# Fitting a minibinder to a Transposase IS200-like domain

An exposed β-sheet edge poses a double chemical problem: its backbone needs hydrogen-bond partners, while the nonpolar and polar side chains beside it each need compatible neighbours. Here that site belongs to a Transposase IS200-like domain-containing protein from Prolixibacteraceae.

Target sequence: MQEIEPLTYGRYYHIYSHGVGNRDLFRETDNYDYFLDLYDKHISPIAETYAWVLMKNHFHLLVRIRNVDECLNLTGFENLSGLKPLHQHFSNLFNAYTKAFNKYYETRGSLFERPFKRKRIHHKAYFKSIVLYIHNNPVHPVK

Starting 85-residue binder: QIKFQIRLKGIDDEDAPEILRILLEILEEILDKREGNEFTDELRRELERAKREWEKVDELDEEERRETLKRIKRKISEIFRRLQQ

Modelled complex:
């Protein structure tokens, strides 16, 4: 059984996926622009995006999921109960793009492989290095 | 066709090395799918140099580490830019 990394407020993620059976997600230049328009609508309110790479049959995103207060401010909800689960924002993006894609090209079925992949970006090695440096070098010898 | 945007402003210094590692991995994937020629061979050599610098980043003092990460970021950005042309 494959474990799915949960999306959590205030954390950084590498998010990626490909088309079902490696089918193309983007057939024409306008497809990329339309996906980015939907991305801004669905994802920007809940995530700050540091990088996106869109390829014909897959994509990569590097994002920070916004803190709760940021999300509430950008969506206009008064409290967390009004927000969808974080992963649902991505699913809504994928569903909206797939619906438009299938309508335009007269195709059917899922376009994005699910579940989309997400890996939390950690800096534990830096935390450990910083802590070890402070403890190990409080009186650094003069050379 | 590849479309991308990279914007590293506002990334905490603590997260930058892992973000750069992931970008290096994405570049490697892109170049692995391309036919070899003088252009892509040059980009691969630049990528390998950036990867070697990244592998040593944890061994550097704070000042040298910061400068090395800046250099890696510039190399990554340049490789992506050249792939768009």
């Amino acid at each position: 059984m494959q474990e799915i990394e949960p999306l959590t407020y205030g954390r950084y993620y590498h998010i990626y996926s490909h088309g079902v059976g490696n089918r193309d997600l983007f057939r024409e230049t306008d497809n990329y622009d339309y996906f980015l328009d939907l991305y801004d609508k669905h994802i920007s309110p809940i995530a700050e995006t540091y990088a996106w790479v869109l390829m014909k049959n897959h994509f990569h995103l590097l994002v920070r999921i916004r803190n709760v207060d940021e999300c509430l401010n950008l969506t206009g909800f008064e409290n967390l109960s009004g927000l969808k689960p974080l992963h649902q924002h991505f699913s809504n993006l994928f569903n909206a793009y797939t619906k438009a894609f299938n309508k335009y090209y007269e195709t059917r079925g899922s376009l994005f492989e699910r579940p989309f992949k997400r890996k939390r970006i950690h800096h534990k090695a830096y935390f450990k290095s910083i802590v070890l440096y402070i403890h190990n070098n409080p009186v650094h010898p003069v050379k | 066709q590849i479309k991308f945007q990279i914007r590293l402003k506002g990334i905490d210094d603590e997260d930058a090395p892992e973000i750069l590692r992931i970008l290096l991995e994405i570049l490697e994937e892109i170049l692995d799918k391309r036919e070899g020629n003088e252009f892509t061979d040059e980009l691969r050599r630049e990528l390998e140099r950036a990867k070697r610098e990244w592998e040593k980043v944890d061994e550097l003092d704070e000042e040298e580490r910061r400068e090395t990460l800046k250099r890696i970021k510039r190399k990554i950005s340049e490789i992506f830019r050249r792939l768009q042309q």

The binder's first strand pairs with the backbone of target Tyr50, Trp52 and Leu54, and its first helix lies across the adjoining sheet. All structures and binding changes here are computational predictions, not observations. Each mutant is made from the running best, initially the starting binder, and compared with it.

## 1. E14M

E14M scores far below the running best. The binder's loop residue Glu14 only grazes target His123, yet with methionine the binder cannot be placed reliably. So slight a contact does not explain the loss.

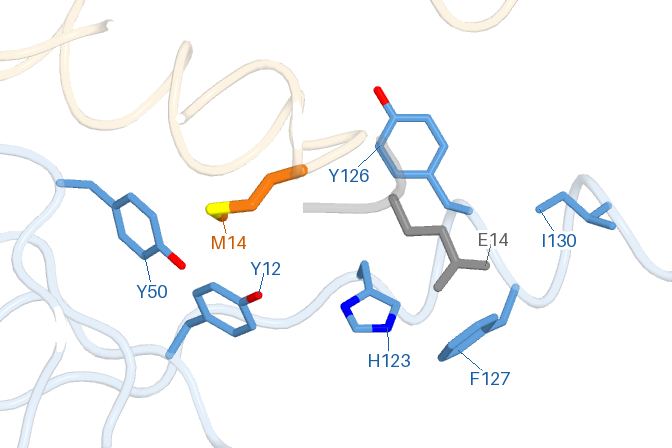
E14M overlaid on the earlier pose, with the old side chain gray, the new one orange, and target Tyr12, Tyr50, His123 and Tyr126 among the blue residues. In every panel, a dashed line is a polar contact in that particular model; the discussion ignores those that don't recur across predictions.

## 2. D15H

The predicted effect of D15H is strongly negative. Asp15, in the binder's first helix, hydrogen-bonds to target Tyr12 and His123. The mutant has no dependable pose, perhaps because a rigid imidazole fits poorly beside those rings.

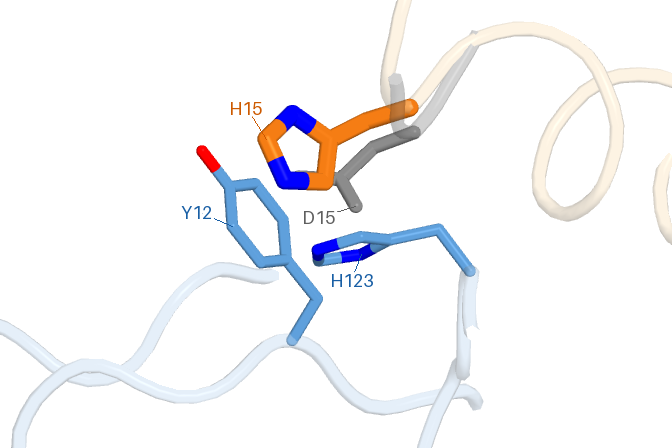
D15H overlaid on the earlier pose, with target Tyr12 and His123.

## 3. I11S

I11S scores far below the running best. Binder Ile11 rests against target Tyr50 from a loop. Small, polar serine probably removes nonpolar cover from that ring, and the modelled arrangement becomes uncertain.

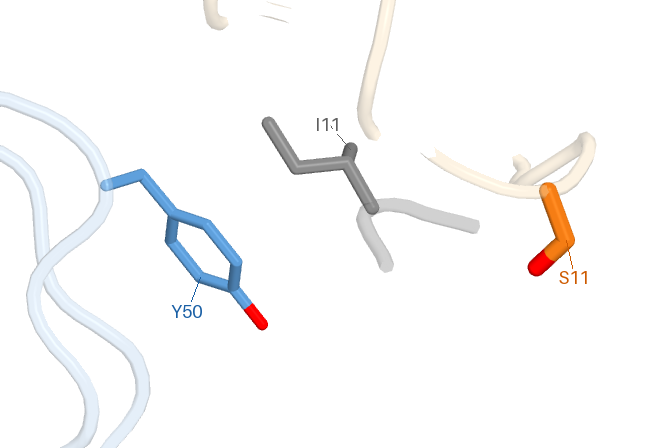
I11S overlaid on the earlier pose, with target Tyr50.

## 4. I26Q

For I26Q, the predicted effect is large and negative. Ile26, in the binder's first helix, packs against target Val53 and His60. No reliable complex emerges with glutamine, whose amide may be costly to bury here.

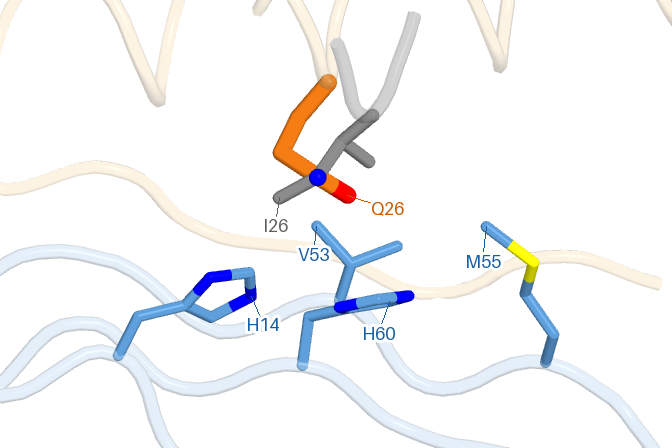
I26Q with target His14, Val53, Met55 and His60.

## 5. E29D

E29D scores below the running best. Further along that helix, binder Glu29 hydrogen-bonds to target His58 and His60. Aspartate keeps the charge but is one methylene shorter and may not reach them, although its pose is too uncertain to tell.

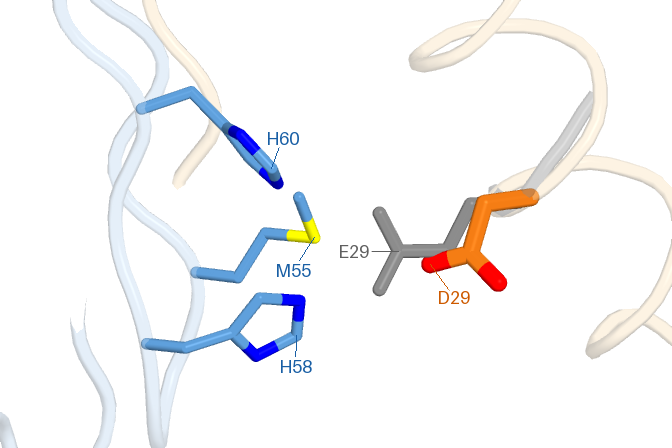
E29D overlaid on the earlier pose, with target Met55, His58 and His60.

## 6. E18A, I19R and V57T

Together, E18A, I19R and V57T have a strongly negative predicted effect. The binder's first-helix Glu18 and Ile19 lie against target Ile121, while its second-helix Val57 makes no lasting contact. The mutant lacks a trustworthy pose. Burying arginine's charge is a plausible cause, but the mutations are not tested separately.

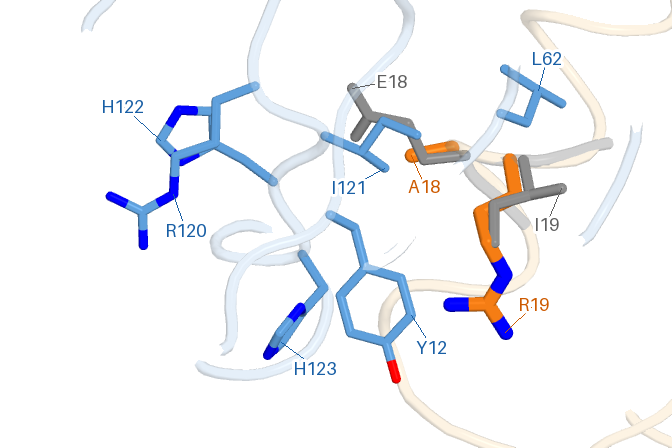
I19R and E18A overlaid on the earlier pose, with target residues including Tyr12, Leu62 and Ile121.

## 7. L23Y

The L23Y mutant scores below the running best, which remains the starting binder. First-helix Leu23 of the binder contacts target Leu62. Tyrosine instead hydrogen-bonds to the backbone of target Tyr50 and meets target Val131. The binder shifts, probably to accommodate the ring. Its Arg7 gains a salt bridge to target Asp40, but its Phe4 and Ile11 leave target Val53 and Tyr50, respectively. New contacts apparently need not repay displaced ones.

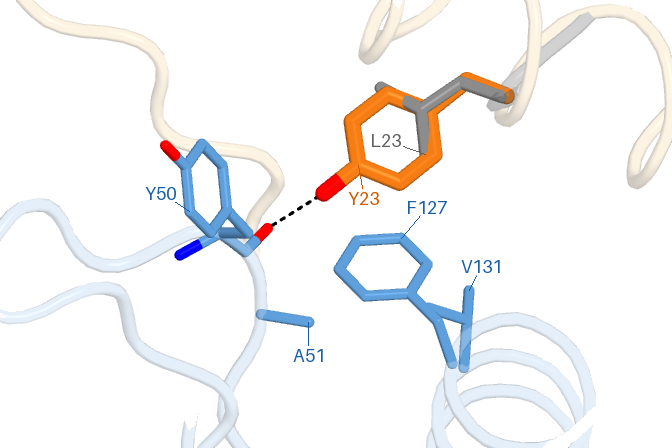
L23Y, with the old binder overlaid on the new pose, beside target Tyr50, Ala51, Phe127 and Val131.

## 8. I11V

I11V scores far above the running best and is carried forward. Unlike serine, valine shortens this loop side chain while preserving nonpolar contact with target Tyr50. Binder Ile19 now reaches target Tyr12, and binder Arg21 no longer sits near the like charge of target Lys119, though binder Gln1 loses packing against target Tyr32. Removing one carbon may let the helix settle better.

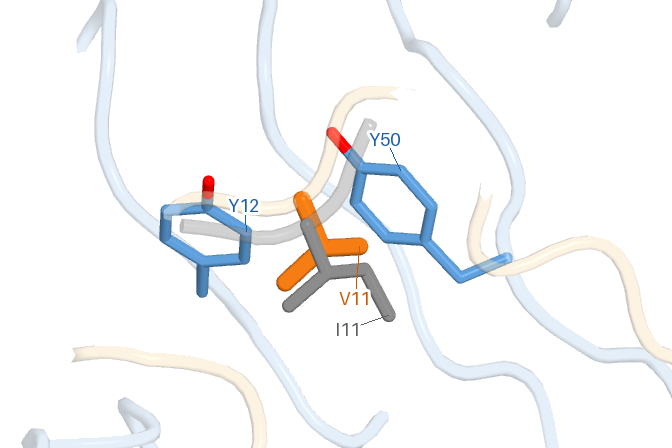
I11V with target Tyr12 and Tyr50.

## 9. W54H

W54H has a negative predicted effect. Trp54, in the binder's second helix, only brushes target Lys124, whereas histidine leans on target Tyr126. These contacts do not explain the decline; the larger indole may support the binder's own fold.

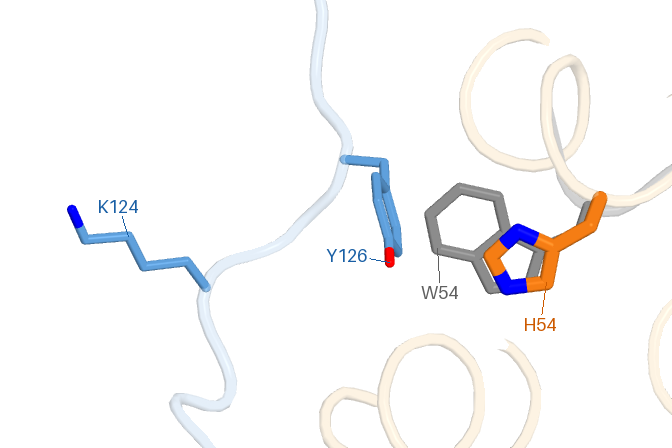
W54H with target Lys124 and Tyr126.

## 10. I19V, W54Y and D58Q

Combining I19V, W54Y and D58Q gives a mutant that scores below the running best. Binder Ile19 packs against target Tyr12 and Ile121, but valine merely skims target Leu62 and Ile121. In a shifted pose, binder Tyr54 meets target Tyr126 and Ile130, and D58Q trades a salt bridge with target Lys124 for contact with that same isoleucine. Lost packing and lost charge pairing could both contribute.

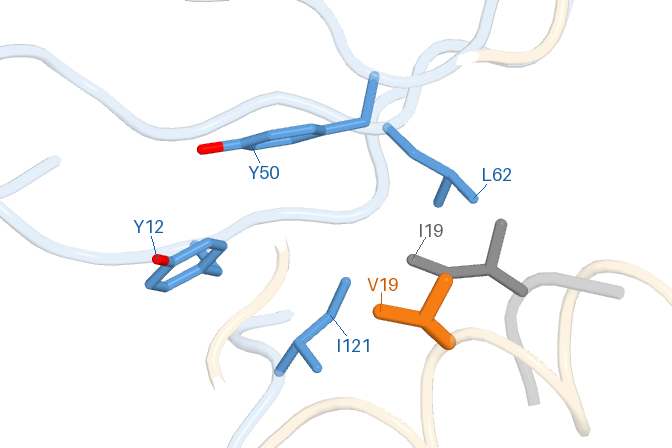
I19V with target Tyr12, Tyr50, Leu62 and Ile121.

## 11. F4L

The predicted effect of F4L is strongly negative. Phe4, on the binder's pairing strand, covers target Val53. Leucine hardly reaches target Trp52 and Val53, and binder Ile19 loses target Tyr12. Hydrophobicity alone seems insufficient without the ring's breadth.

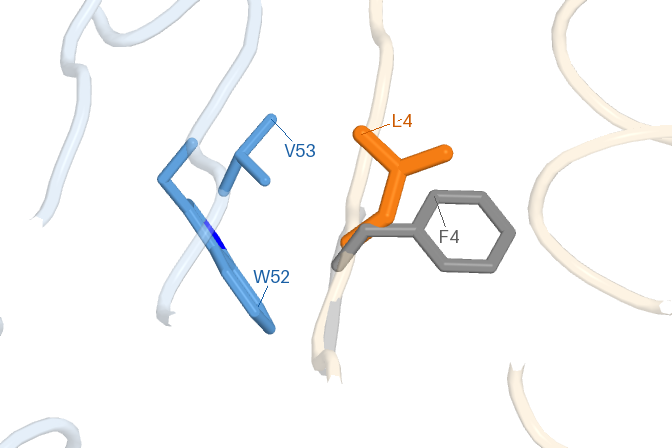
F4L with target Trp52 and Val53.

## 12. Q5S, V11L and E18Q

With Q5S, V11L and E18Q, the predicted effect is positive, and all three join the running best. Binder Ser5 keeps glutamine's packing and backbone hydrogen bond with target Trp52. Binder Leu11 spans target Tyr12 as well as Tyr50, and binder residue 18 moves from target Ile121 to His123 and Lys124. Binder Ile19 exchanges target Tyr12 for Leu62. Covering both tyrosines may help, but no single mutation can be credited.

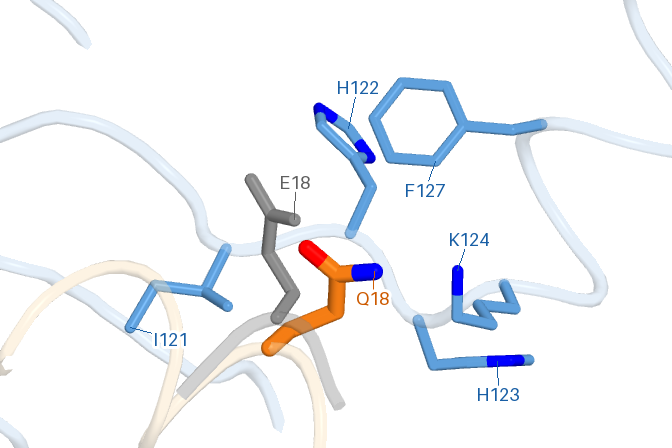
E18Q with target Ile121, His122, His123, Lys124 and Phe127.

## 13. I6V, E14D and E64A

The mutant bearing I6V, E14D and E64A scores below the running best. In the binder, strand position 6 still only skims target Tyr50 and Ala51, Asp14 lies more firmly against target His123, and third-helix position 64 has no stable target contact. Binder Gln18 loses target His123, and binder Leu23 loses target Ala51. These losses may outweigh a regained hydrogen bond from binder Glu29 to target His60; the responsible mutation is unresolved.

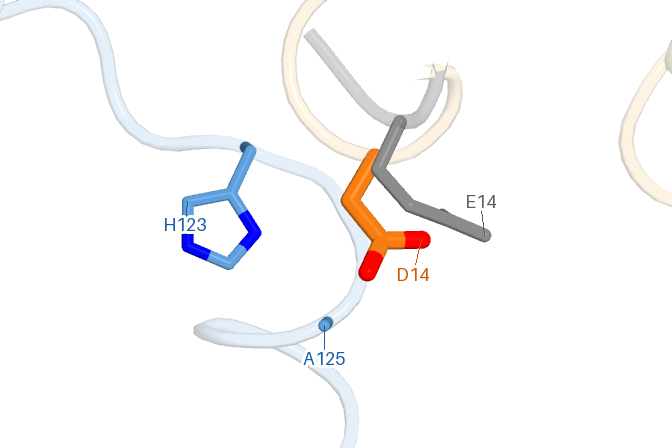
E14D with target His123 and Ala125.

## 14. D15I

D15I scores above the running best and is kept. This helix position gives up its hydrogen bond to target Tyr12 but retains the packing and extends it to target Ile121 and His123. Binder Lys3 also regains contact with target Trp52. A branched aliphatic group seems to suit this patch better than a carboxylate or imidazole, although histidine is tested only in the starting background.

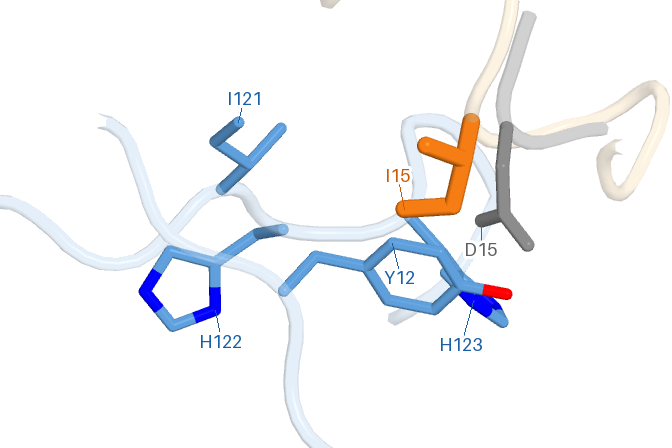
D15I with target Tyr12, Ile121, His122 and His123.

## 15. F4M

For F4M, the predicted effect is negative. Methionine still reaches target Val53 from the strand, but binder Lys3 loses target Trp52 and binder Leu11 loses target Tyr12. Taken with F4L, this suggests that a flat, rigid ring helps seat the wider interface.

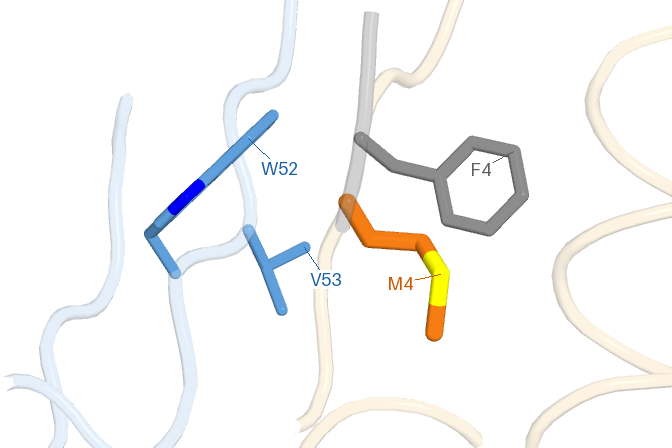
F4M with target Trp52 and Val53.

## 16. I2V

The predicted effect of I2V is roughly neutral, so the running best stands. Either side chain contacts target Met55 from the binder's N-terminal loop, suggesting that the extra carbon matters little. Binder Glu29 gains a hydrogen bond to target His60, while binder Gln1 loses one to target Tyr32 and binder Lys3 leaves target Trp52.

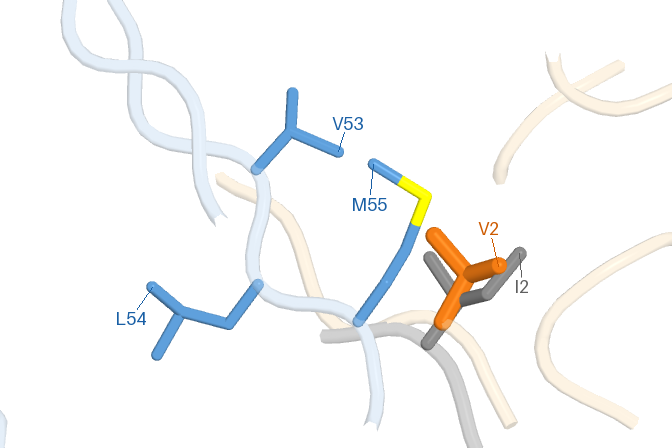
I2V with target Val53, Leu54 and Met55.

## What this target wants from a binder

The overall best is mutant 14, which carries Q5S, I11L, D15I and E18Q. It scores far above the starting binder, and its interface is predicted with confidence.

Final sequence: QIKFSIRLKGLDDEIAPQILRILLEILEEILDKREGNEFTDELRRELERAKREWEKVDELDEEERRETLKRIKRKISEIFRRLQQ

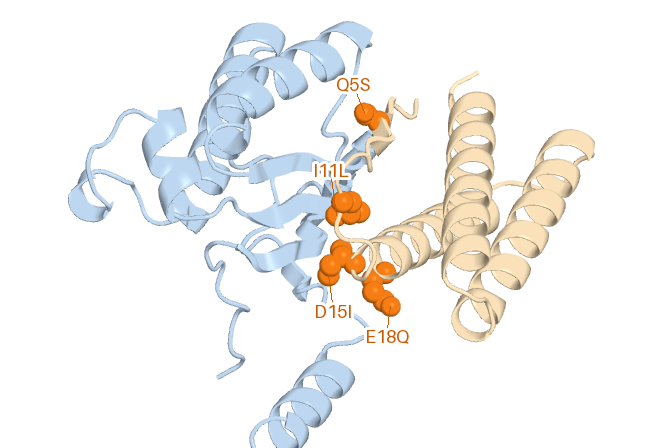
The final complex, with the target pale blue, the binder pale orange and side chains that differ from the start as orange spheres.

The predictions favor a strand that pairs binder positions 3, 5 and 7 with the backbone of target Leu54, Trp52 and Tyr50, with phenylalanine at position 4 over target Val53. They favor aliphatic side chains nearby: isoleucine or valine at binder position 2 against target Met55, valine or leucine at 11 against target Tyr50, and isoleucine at 15 among target Tyr12, Ile121 and His123. Binder Ile19, Ile22, Leu23 and Ile26 extend this nonpolar face over target His60, Leu62 and Ile121. Among polar binder residues, glutamate is preferred to aspartate at 29, and Asp58 pairs with target Lys124.

In the binder, the predictions disfavor polar replacements at 11 and 26, histidine at 15, tyrosine at 23, loss of the ring at 4 and, less certainly, charge at 19. They also favor keeping binder Glu14 and Trp54, however marginal their target contacts appear.